# Shaping a minibinder for a ketopantoate reductase family protein

The target, a ketopantoate reductase family protein from Phascolarctobacterium succinatutens: MEIKSVALLGAGAVGSYIIWGLSKLPDIRFGIIAEGSRAARFRDEGCSINNVTYHPQVWSPQEAKGVDLLIVALKYGALPGALASIREAVGPNTTVMSLMNGVDSEEIIAGAIDSKQILPALIKIASRHEGNGVRFNPEKTIGIVFGEAQAPFESERVLAIEALMRSADIHIRHTDCINEEIWCKFRLNVCN

The starting minibinder, 87 residues long: GLIEVLRKLYRKSGNKLFAIFYAVATFYSESKGKLSDEEIVNKVYEVQKELGLVSKFLKKRIRQALHYIKKHDYVDLSGFENFLKNN

Folding the sequences together gives this model.
């Protein structure tokens, strides 16, 4: 299995890490999903990340239809309103990976699509909005932790996503214990 | 009571895991070993239902939280109580 197309829904602080990495890859079809004034702003201004302006393709949900990988990195409150876009973009072979905090995003998305297409994940990144752009330190970014909830853990999609992200300098590792890692991150955030 | 604490935790955090974890830790701690895992799961399920937080994955998440709490013997809820004070 090889990931040849990626759509990103949510081009904010977390989503900028994905844009920063995947924009380097010449051999994949990559776009951000946006509509209306948000799409116009991305087309006019691009995405400023670490003082570099990126110009990813901007897609309607229909233009993203059937991508190999859909990454969801919306702000928490935006997800319910985006479910129609997710349903439109997801084809029968699409893997969906949420980088939003907590497990609520995974469950909300599972209300719109087949839960088997959802691959559990978390991200550890210190990114922030600064002026009109986003800032983060690539060298200090812990990155994505993801994996199958059940054996076999080294599935074709896990290995393909890991290889893609590494080729884009996106820090990533798969784990056999993704749900425990999600709860561990949750507990540490509450206690701090 | 418990329902009102769970409602505040969810409302202020925007994260169901706050309400799930707190409820599991509460019933686990109060049971003192007298409730089976499934009895705890069902009790937590019923309080989440009262909150309107039932989902396809709810029992799965409750079992995950219970496993985590038992593995780490986690019964100190002060972090959540401090969260409520500070938000």
């Amino acid at each position: 299995m090889e990931i040849k197309s990626v759509a990103l829904l949510g081009a904010g602080a977390v989503g900028s890490y994905i844009i920063w990495g995947l924009s380097k890859l010449p051999d994949i079809r990559f776009g951000i999903i946006a509509e209306g004034s948000r799409a116009a702003r991305f087309r006019d201004e691009g995405c400023s990340i670490n003082n570099v302006t990126y110009h990813p393709q901007v897609w309607s949900p229909q233009e993203a239809k059937g991508v190999d990988l859909l990454i969801v990195a919306l702000k928490y409150g935006a997800l319910p309103g985006a479910l129609a876009s997710i349903r439109e973009a997801v084809g029968p072979n699409t893997t969906v990976m949420s980088l939003m905090n907590g497990v609520d995003s995974e469950e909300i998305i599972a209300g719109a699509i087949d839960s088997k297409q959802i691959l559990p994940a978390l991200i550890k990144i210190a990114s922030r909005h600064e002026g009109n752009g986003v800032r983060f330190n690539p060298e200090k970014t812990i990155g994505i932790v993801f994996g199958e909830a059940q054996a076999p853990f080294e599935s074709e999609r896990v290995l393909a996503i890991e290889a893609l992200m590494r080729s884009a300098d996106i820090h990533i590792r798969h784990t056999d214990c993704i749900n425990e890692e999600i709860w561990c991150k949750f507990r540490l955030n509450v206690c701090n | 009571g418990l329902i009102e604490v769970l409602r505040k935790l969810y409302r202020k955090s925007g994260n169901k895991l706050f309400a799930i974890f707190y409820a599991v830790a509460t019933f686990y701690s109060e049971s003192k070993g007298k409730l089976s895992d499934e009895e705890i799961v069902n009790k937590v399920y019923e309080v989440q239902k009262e909150l309107g937080l039932v989902s396809k994955f709810l029992k799965k998440r409750i079992r995950q939280a219970l496993h985590y709490i038992k593995k780490h013997d986690y019964v100190d809820l002060s972090g959540f109580e401090n969260f409520l004070k500070n938000n």

The target site has two sides. One runs from loop residues Gly102 and Val103 into an acidic helix bearing Asp104, Glu106 and Glu107. The other is a helical face where hydrophobic Trp183, Phe186 and Val190 lie beside Asn179, Glu180 and Arg187.

All structures and binding effects here are computed by a model, not measured. Each candidate mutates the running best, initially the starting binder, and only predicted gains are carried forward.

## Around target Trp183 and Glu107

Q: How does L17G+F18M+Q64E, spanning binder helices 2 and 4, fare?

A: It is a predicted loss. Binder Leu17 and Phe18 originally cover the hydrophobic face, while Gln64 hydrogen-bonds to target Trp183. The candidate cannot be placed reliably, so contacts cannot single out a cause.

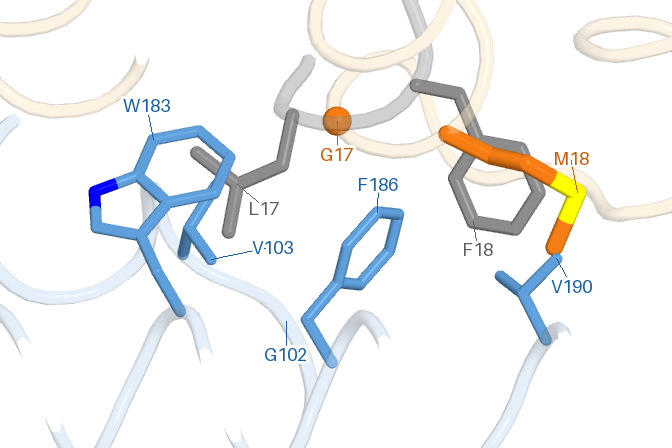
L17G+F18M near target Val103, Trp183, Phe186 and Val190, with old side chains gray, new ones orange and target residues blue. Only one of the repeated predictions is pictured each time, with dashes for its possible hydrogen bonds; the text counts only contacts that most of the models share.

Q: What does S55T do in a binder loop?

A: The candidate is less likely to bind, by the model. Binder Ser55 only grazes target Glu107, yet adding a methyl group leaves the binding geometry uncertain.

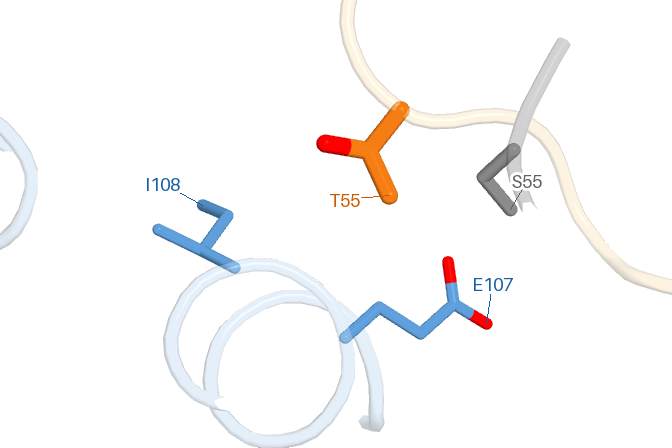
S55T, laid onto the earlier pose, beside target Glu107 and Ile108.

Q: What about Q64E alone?

A: This predicted gain becomes the running best. Binder Glu64 keeps glutamine's hydrogen bond and packing with target Trp183 but no longer rests against Asn179. A carboxylate may accept the indole's hydrogen bond more strongly.

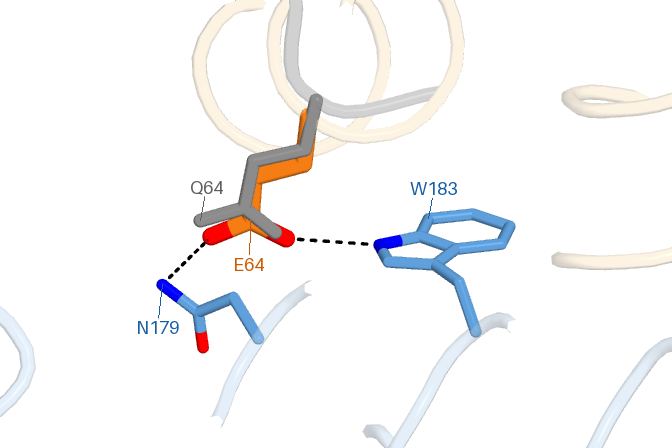
Q64E beside target Asn179 and Trp183.

Q: With binder Glu64 in place, how does S55T fare?

A: The predicted loss is large. Serine's light touch on target Glu107 again gives way to an unresolved complex, and so faint a contact explains little.

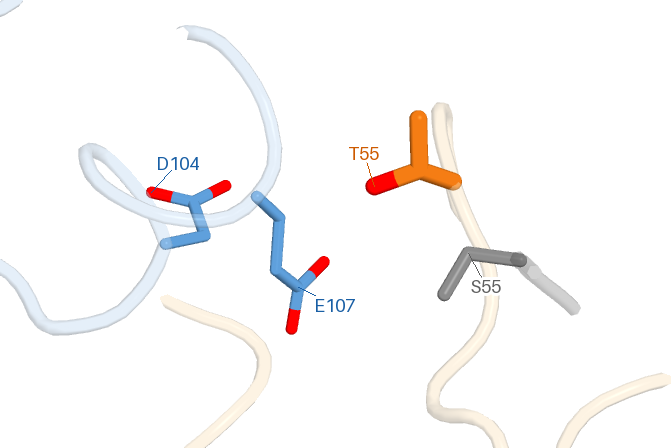
S55T, laid onto the earlier pose, near target Asp104 and Glu107.

Q: What follows from F57W in the same loop?

A: A large predicted gain makes this the running best. Binder Phe57 leans only on target Glu107, whereas Trp57 spans Glu106, Glu107 and Ala110. Binder Lys56 and Trp57 gain backbone hydrogen bonds to Glu107, while binder Arg61 trades its Glu107 salt bridge for contact with target Trp183. The broader ring probably seats the loop against the acidic helix.

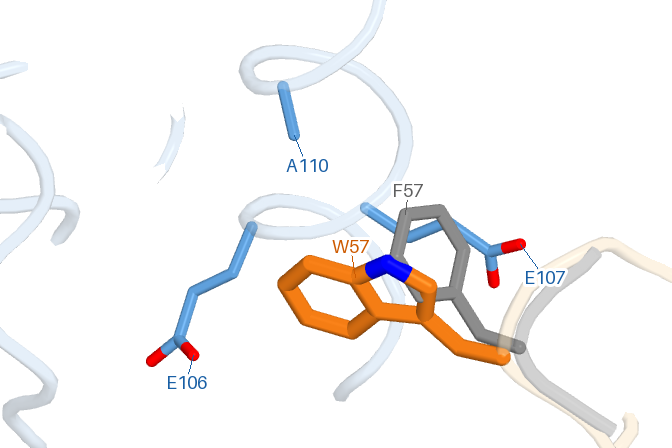
F57W beside target Glu106, Glu107 and Ala110.

## Binder helices 2 and 3 and the loops

Q: How does K16R+L17G+F18M in helix 2 compare?

A: It is more likely to bind, by the model, and is carried forward. Where binder Lys16 brushes target Asp104, Arg16 adds packing and a backbone hydrogen bond, plus salt bridges to Asp104 and Glu107. Binder Gly17 largely gives up target Trp183 and Phe186, Met18 retains Phe186 and Val190, and binder Ile20 now reaches Trp183.

Arginine suits this acidic patch, and glycine may allow a closer approach, but no mutation is isolated. L17G+F18M also appears in the first candidate, so its effect seems to depend on context.

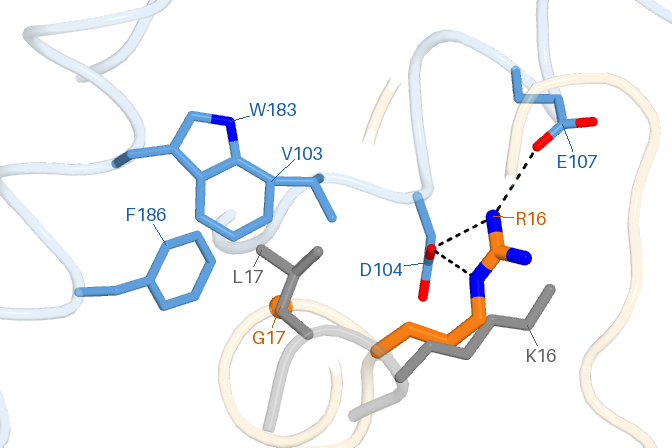
K16R+L17G near target Val103, Asp104, Glu107, Trp183 and Phe186.

Q: What does V41I in helix 3 do?

A: Predicted binding is essentially unchanged, so the running best stays. Neither side chain holds a target contact. Binder Arg16 loses its salt bridges, which suggests they are dispensable.

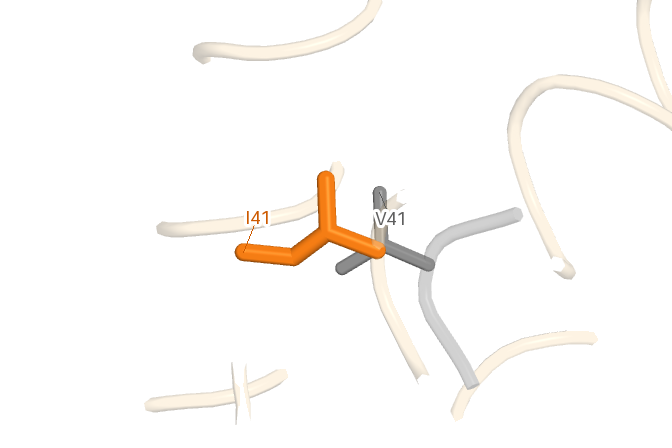
V41I, with no target residue near enough to draw.

Q: How does N15L+G17Y, at the start of helix 2, fare?

A: It is far less likely to bind, by the model. Binder Asn15 lies against target Tyr76, Gly102 and Asp104, but leucine keeps only Tyr76. Binder Tyr17 hydrogen-bonds to the target's Val103 backbone and adds packing, while binder Arg16 loses its backbone bond to Asp104 and Ile20 leaves Trp183. The added bulk may displace its neighbors.

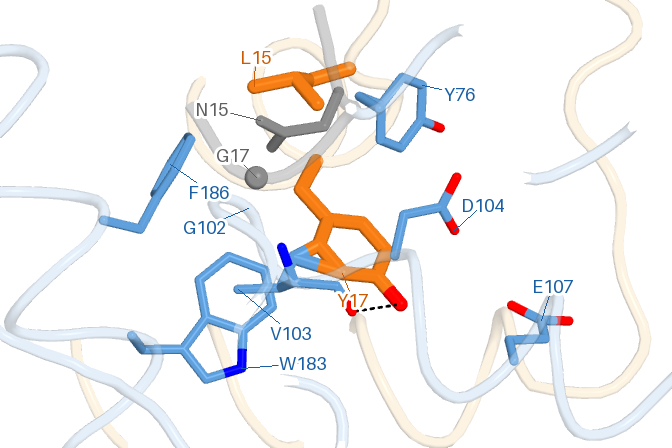
N15L+G17Y near target Tyr76, Gly102, Val103, Asp104 and Trp183.

Q: What does S55T do now that the loop carries Trp57?

A: It brings a large predicted loss. Binder Ser55 now hydrogen-bonds to target Glu107, as does threonine, but binder Arg16 loses its packing and backbone bond with target Asp104. Threonine loses in every background tried, perhaps because its branching distorts the loop.

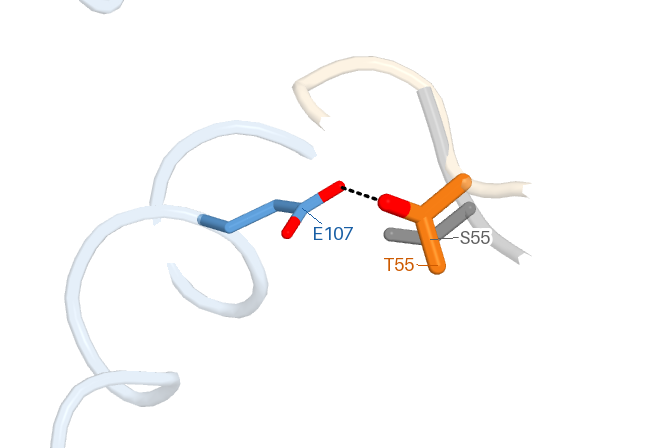
S55T beside target Glu107.

Q: What comes of M18L+W57G?

A: By the model, binding is much less likely. Binder Met18 normally covers target Phe186 and Val190, and Trp57 the acidic helix, but this candidate has no dependable placement. Removing the ring is a plausible cause, though M18L may contribute.

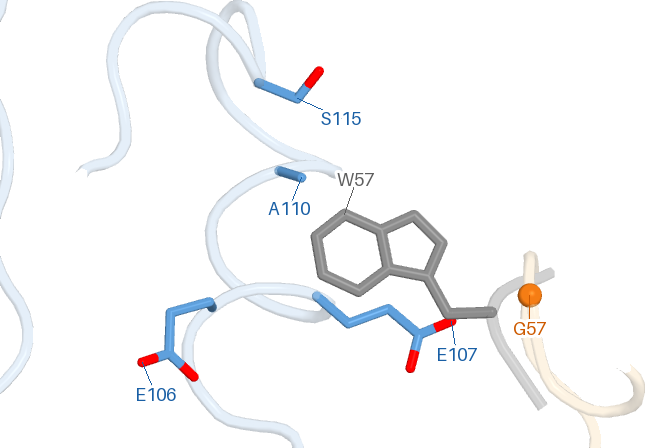
W57G near target Glu106, Glu107, Ala110 and Ser115.

Q: How does S55K+W57H+F80I, in the loop and helix 5, compare?

A: The result is a large predicted loss. The mutations replace the serine bonded to target Glu107, the tryptophan over Ala110 and the phenylalanine against Val190. With no trustworthy structure, their effects cannot be separated.

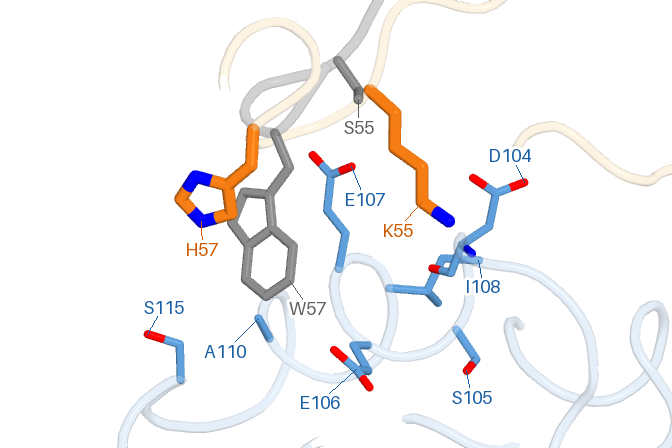
S55K+W57H, laid onto the earlier pose, near target Asp104, Glu106, Glu107 and Ala110.

Q: What about N15H alone?

A: This candidate is far less likely to bind, by the model. Like leucine, binder His15 keeps target Tyr76 but loses Gly102 and Asp104. Binder Arg16 also loses its Glu107 salt bridge. The ring may fit this spot less well than a compact amide.

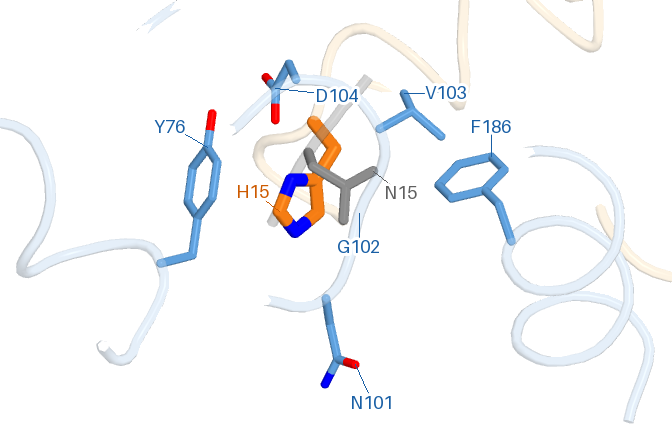
N15H near target Tyr76, Gly102 and Asp104.

Q: Where does N15S+G17L+R63K land?

A: It gives a predicted loss. Binder Ser15 only skims target Gly102 and Phe186, Leu17 meets Asp104, Trp183 and Phe186, and position 63 in helix 4 stays out of steady contact. Binder Arg16 loses its hold on Asp104. As with Tyr17, extra packing may come at a neighbor's expense, but both candidates also replace Asn15.

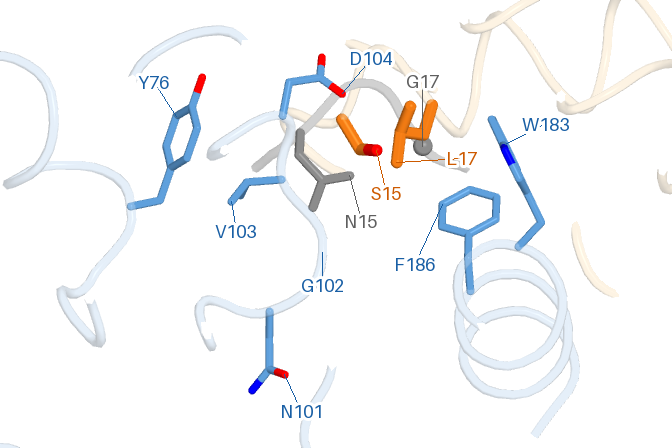
N15S+G17L near target Gly102, Asp104, Trp183 and Phe186.

## Binder helix 4 and its flanking loops

Q: What does K59L+Y68A in helix 4 do?

A: It yields a predicted gain and becomes the running best. Binder position 59 makes no lasting target contact either way. Binder Tyr68 lies across target Glu180, Trp183, Cys184 and Arg187, hydrogen-bonding to Arg187, whereas alanine hardly reaches the surface.

Meanwhile, binder Asn15 and Phe21 gain target Phe186, and binder His72 gains Cys184, although Asn15 leaves Gly102 and Arg16 loses its salt bridges. Removing the ring may let the helices settle, but K59L could also matter.

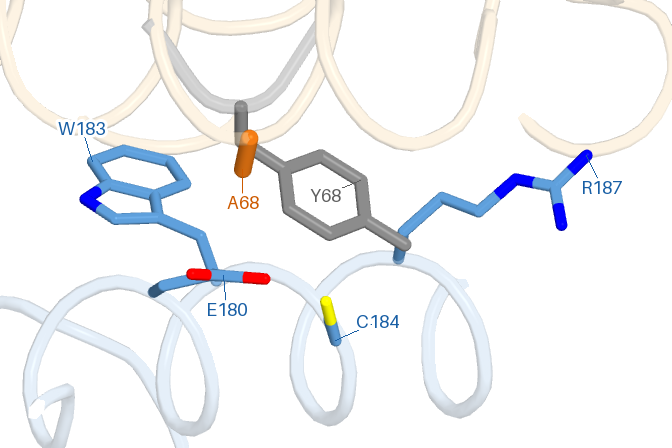
Y68A beside target Glu180, Trp183, Cys184 and Arg187.

Q: How does W57H+H72K fare?

A: The model finds it much less likely to bind. Binder His72 hydrogen-bonds to target Glu180 and touches Cys184, while Trp57 covers the acidic helix. Replacing both leaves the pose uncertain. Every candidate that removes Trp57 shares this fate, though always alongside other mutations.

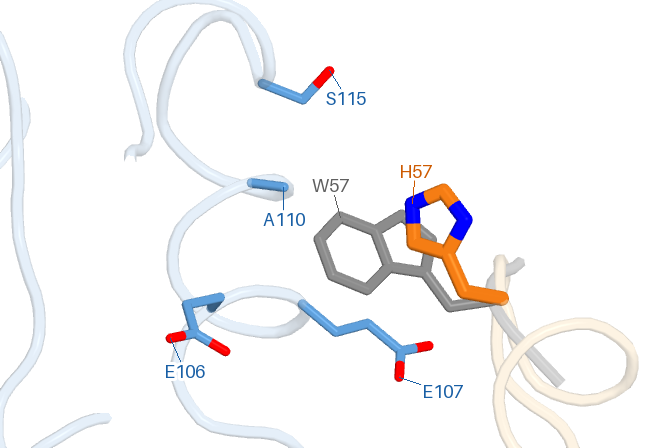
W57H near target Glu106, Glu107, Ala110 and Ser115.

Q: What follows from D76W in the loop after helix 4?

A: A large predicted loss follows. Binder Asp76 only brushes target Arg187, whereas tryptophan rests against it, and binder Arg61 gains packing with target Val103. These added contacts do not explain the loss, but removing a negative charge near arginine might.

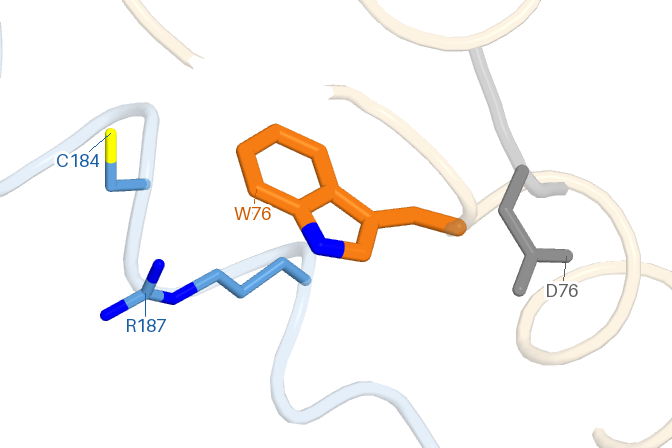
D76W near target Cys184 and Arg187, with the old binder laid onto the new pose.

## The whole interface

The overall best carries K16R+L17G+F18M+F57W+K59L+Q64E+Y68A, a large predicted gain over the start with a confidently modelled interface.

Its sequence: GLIEVLRKLYRKSGNRGMAIFYAVATFYSESKGKLSDEEIVNKVYEVQKELGLVSKWLLKRIREALHAIKKHDYVDLSGFENFLKNN

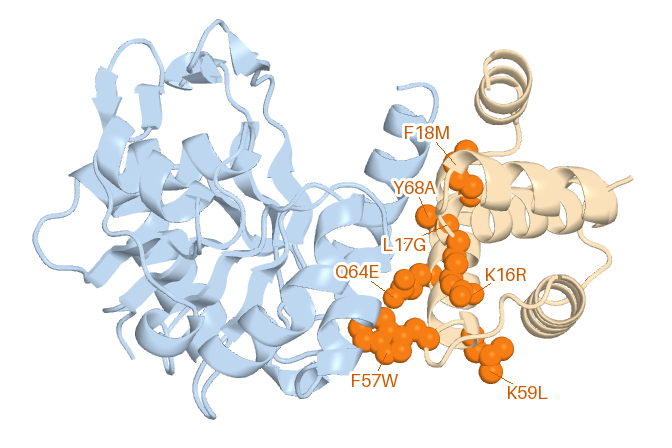
The final complex, with the target pale blue, the binder pale orange and side chains that differ from the start as orange spheres.

Along the target's acidic helix, the predictions favor a broad aromatic ring at binder position 57, a small unbranched Ser55 bonded to Glu107, and Arg16 with its backbone bond to Asp104. Nearby, they favor compact Asn15 together with Gly17.

On the other face, they favor binder Glu64 as a hydrogen-bond acceptor for target Trp183 and Asn179. Nonpolar binder Met18, Ile20, Phe21, Ala65 and Phe80 cover the hydrophobic patch, while polar His67, Lys71 and His72 meet target Glu180. Among the gains, only F57W and Q64E are isolated.

The predictions disfavor threonine at binder position 55, histidine at 15, tryptophan at 76, and combinations that shrink Trp57 or enlarge Gly17. They tend to favor a good fit across both sides of the site over extra packing at any one position.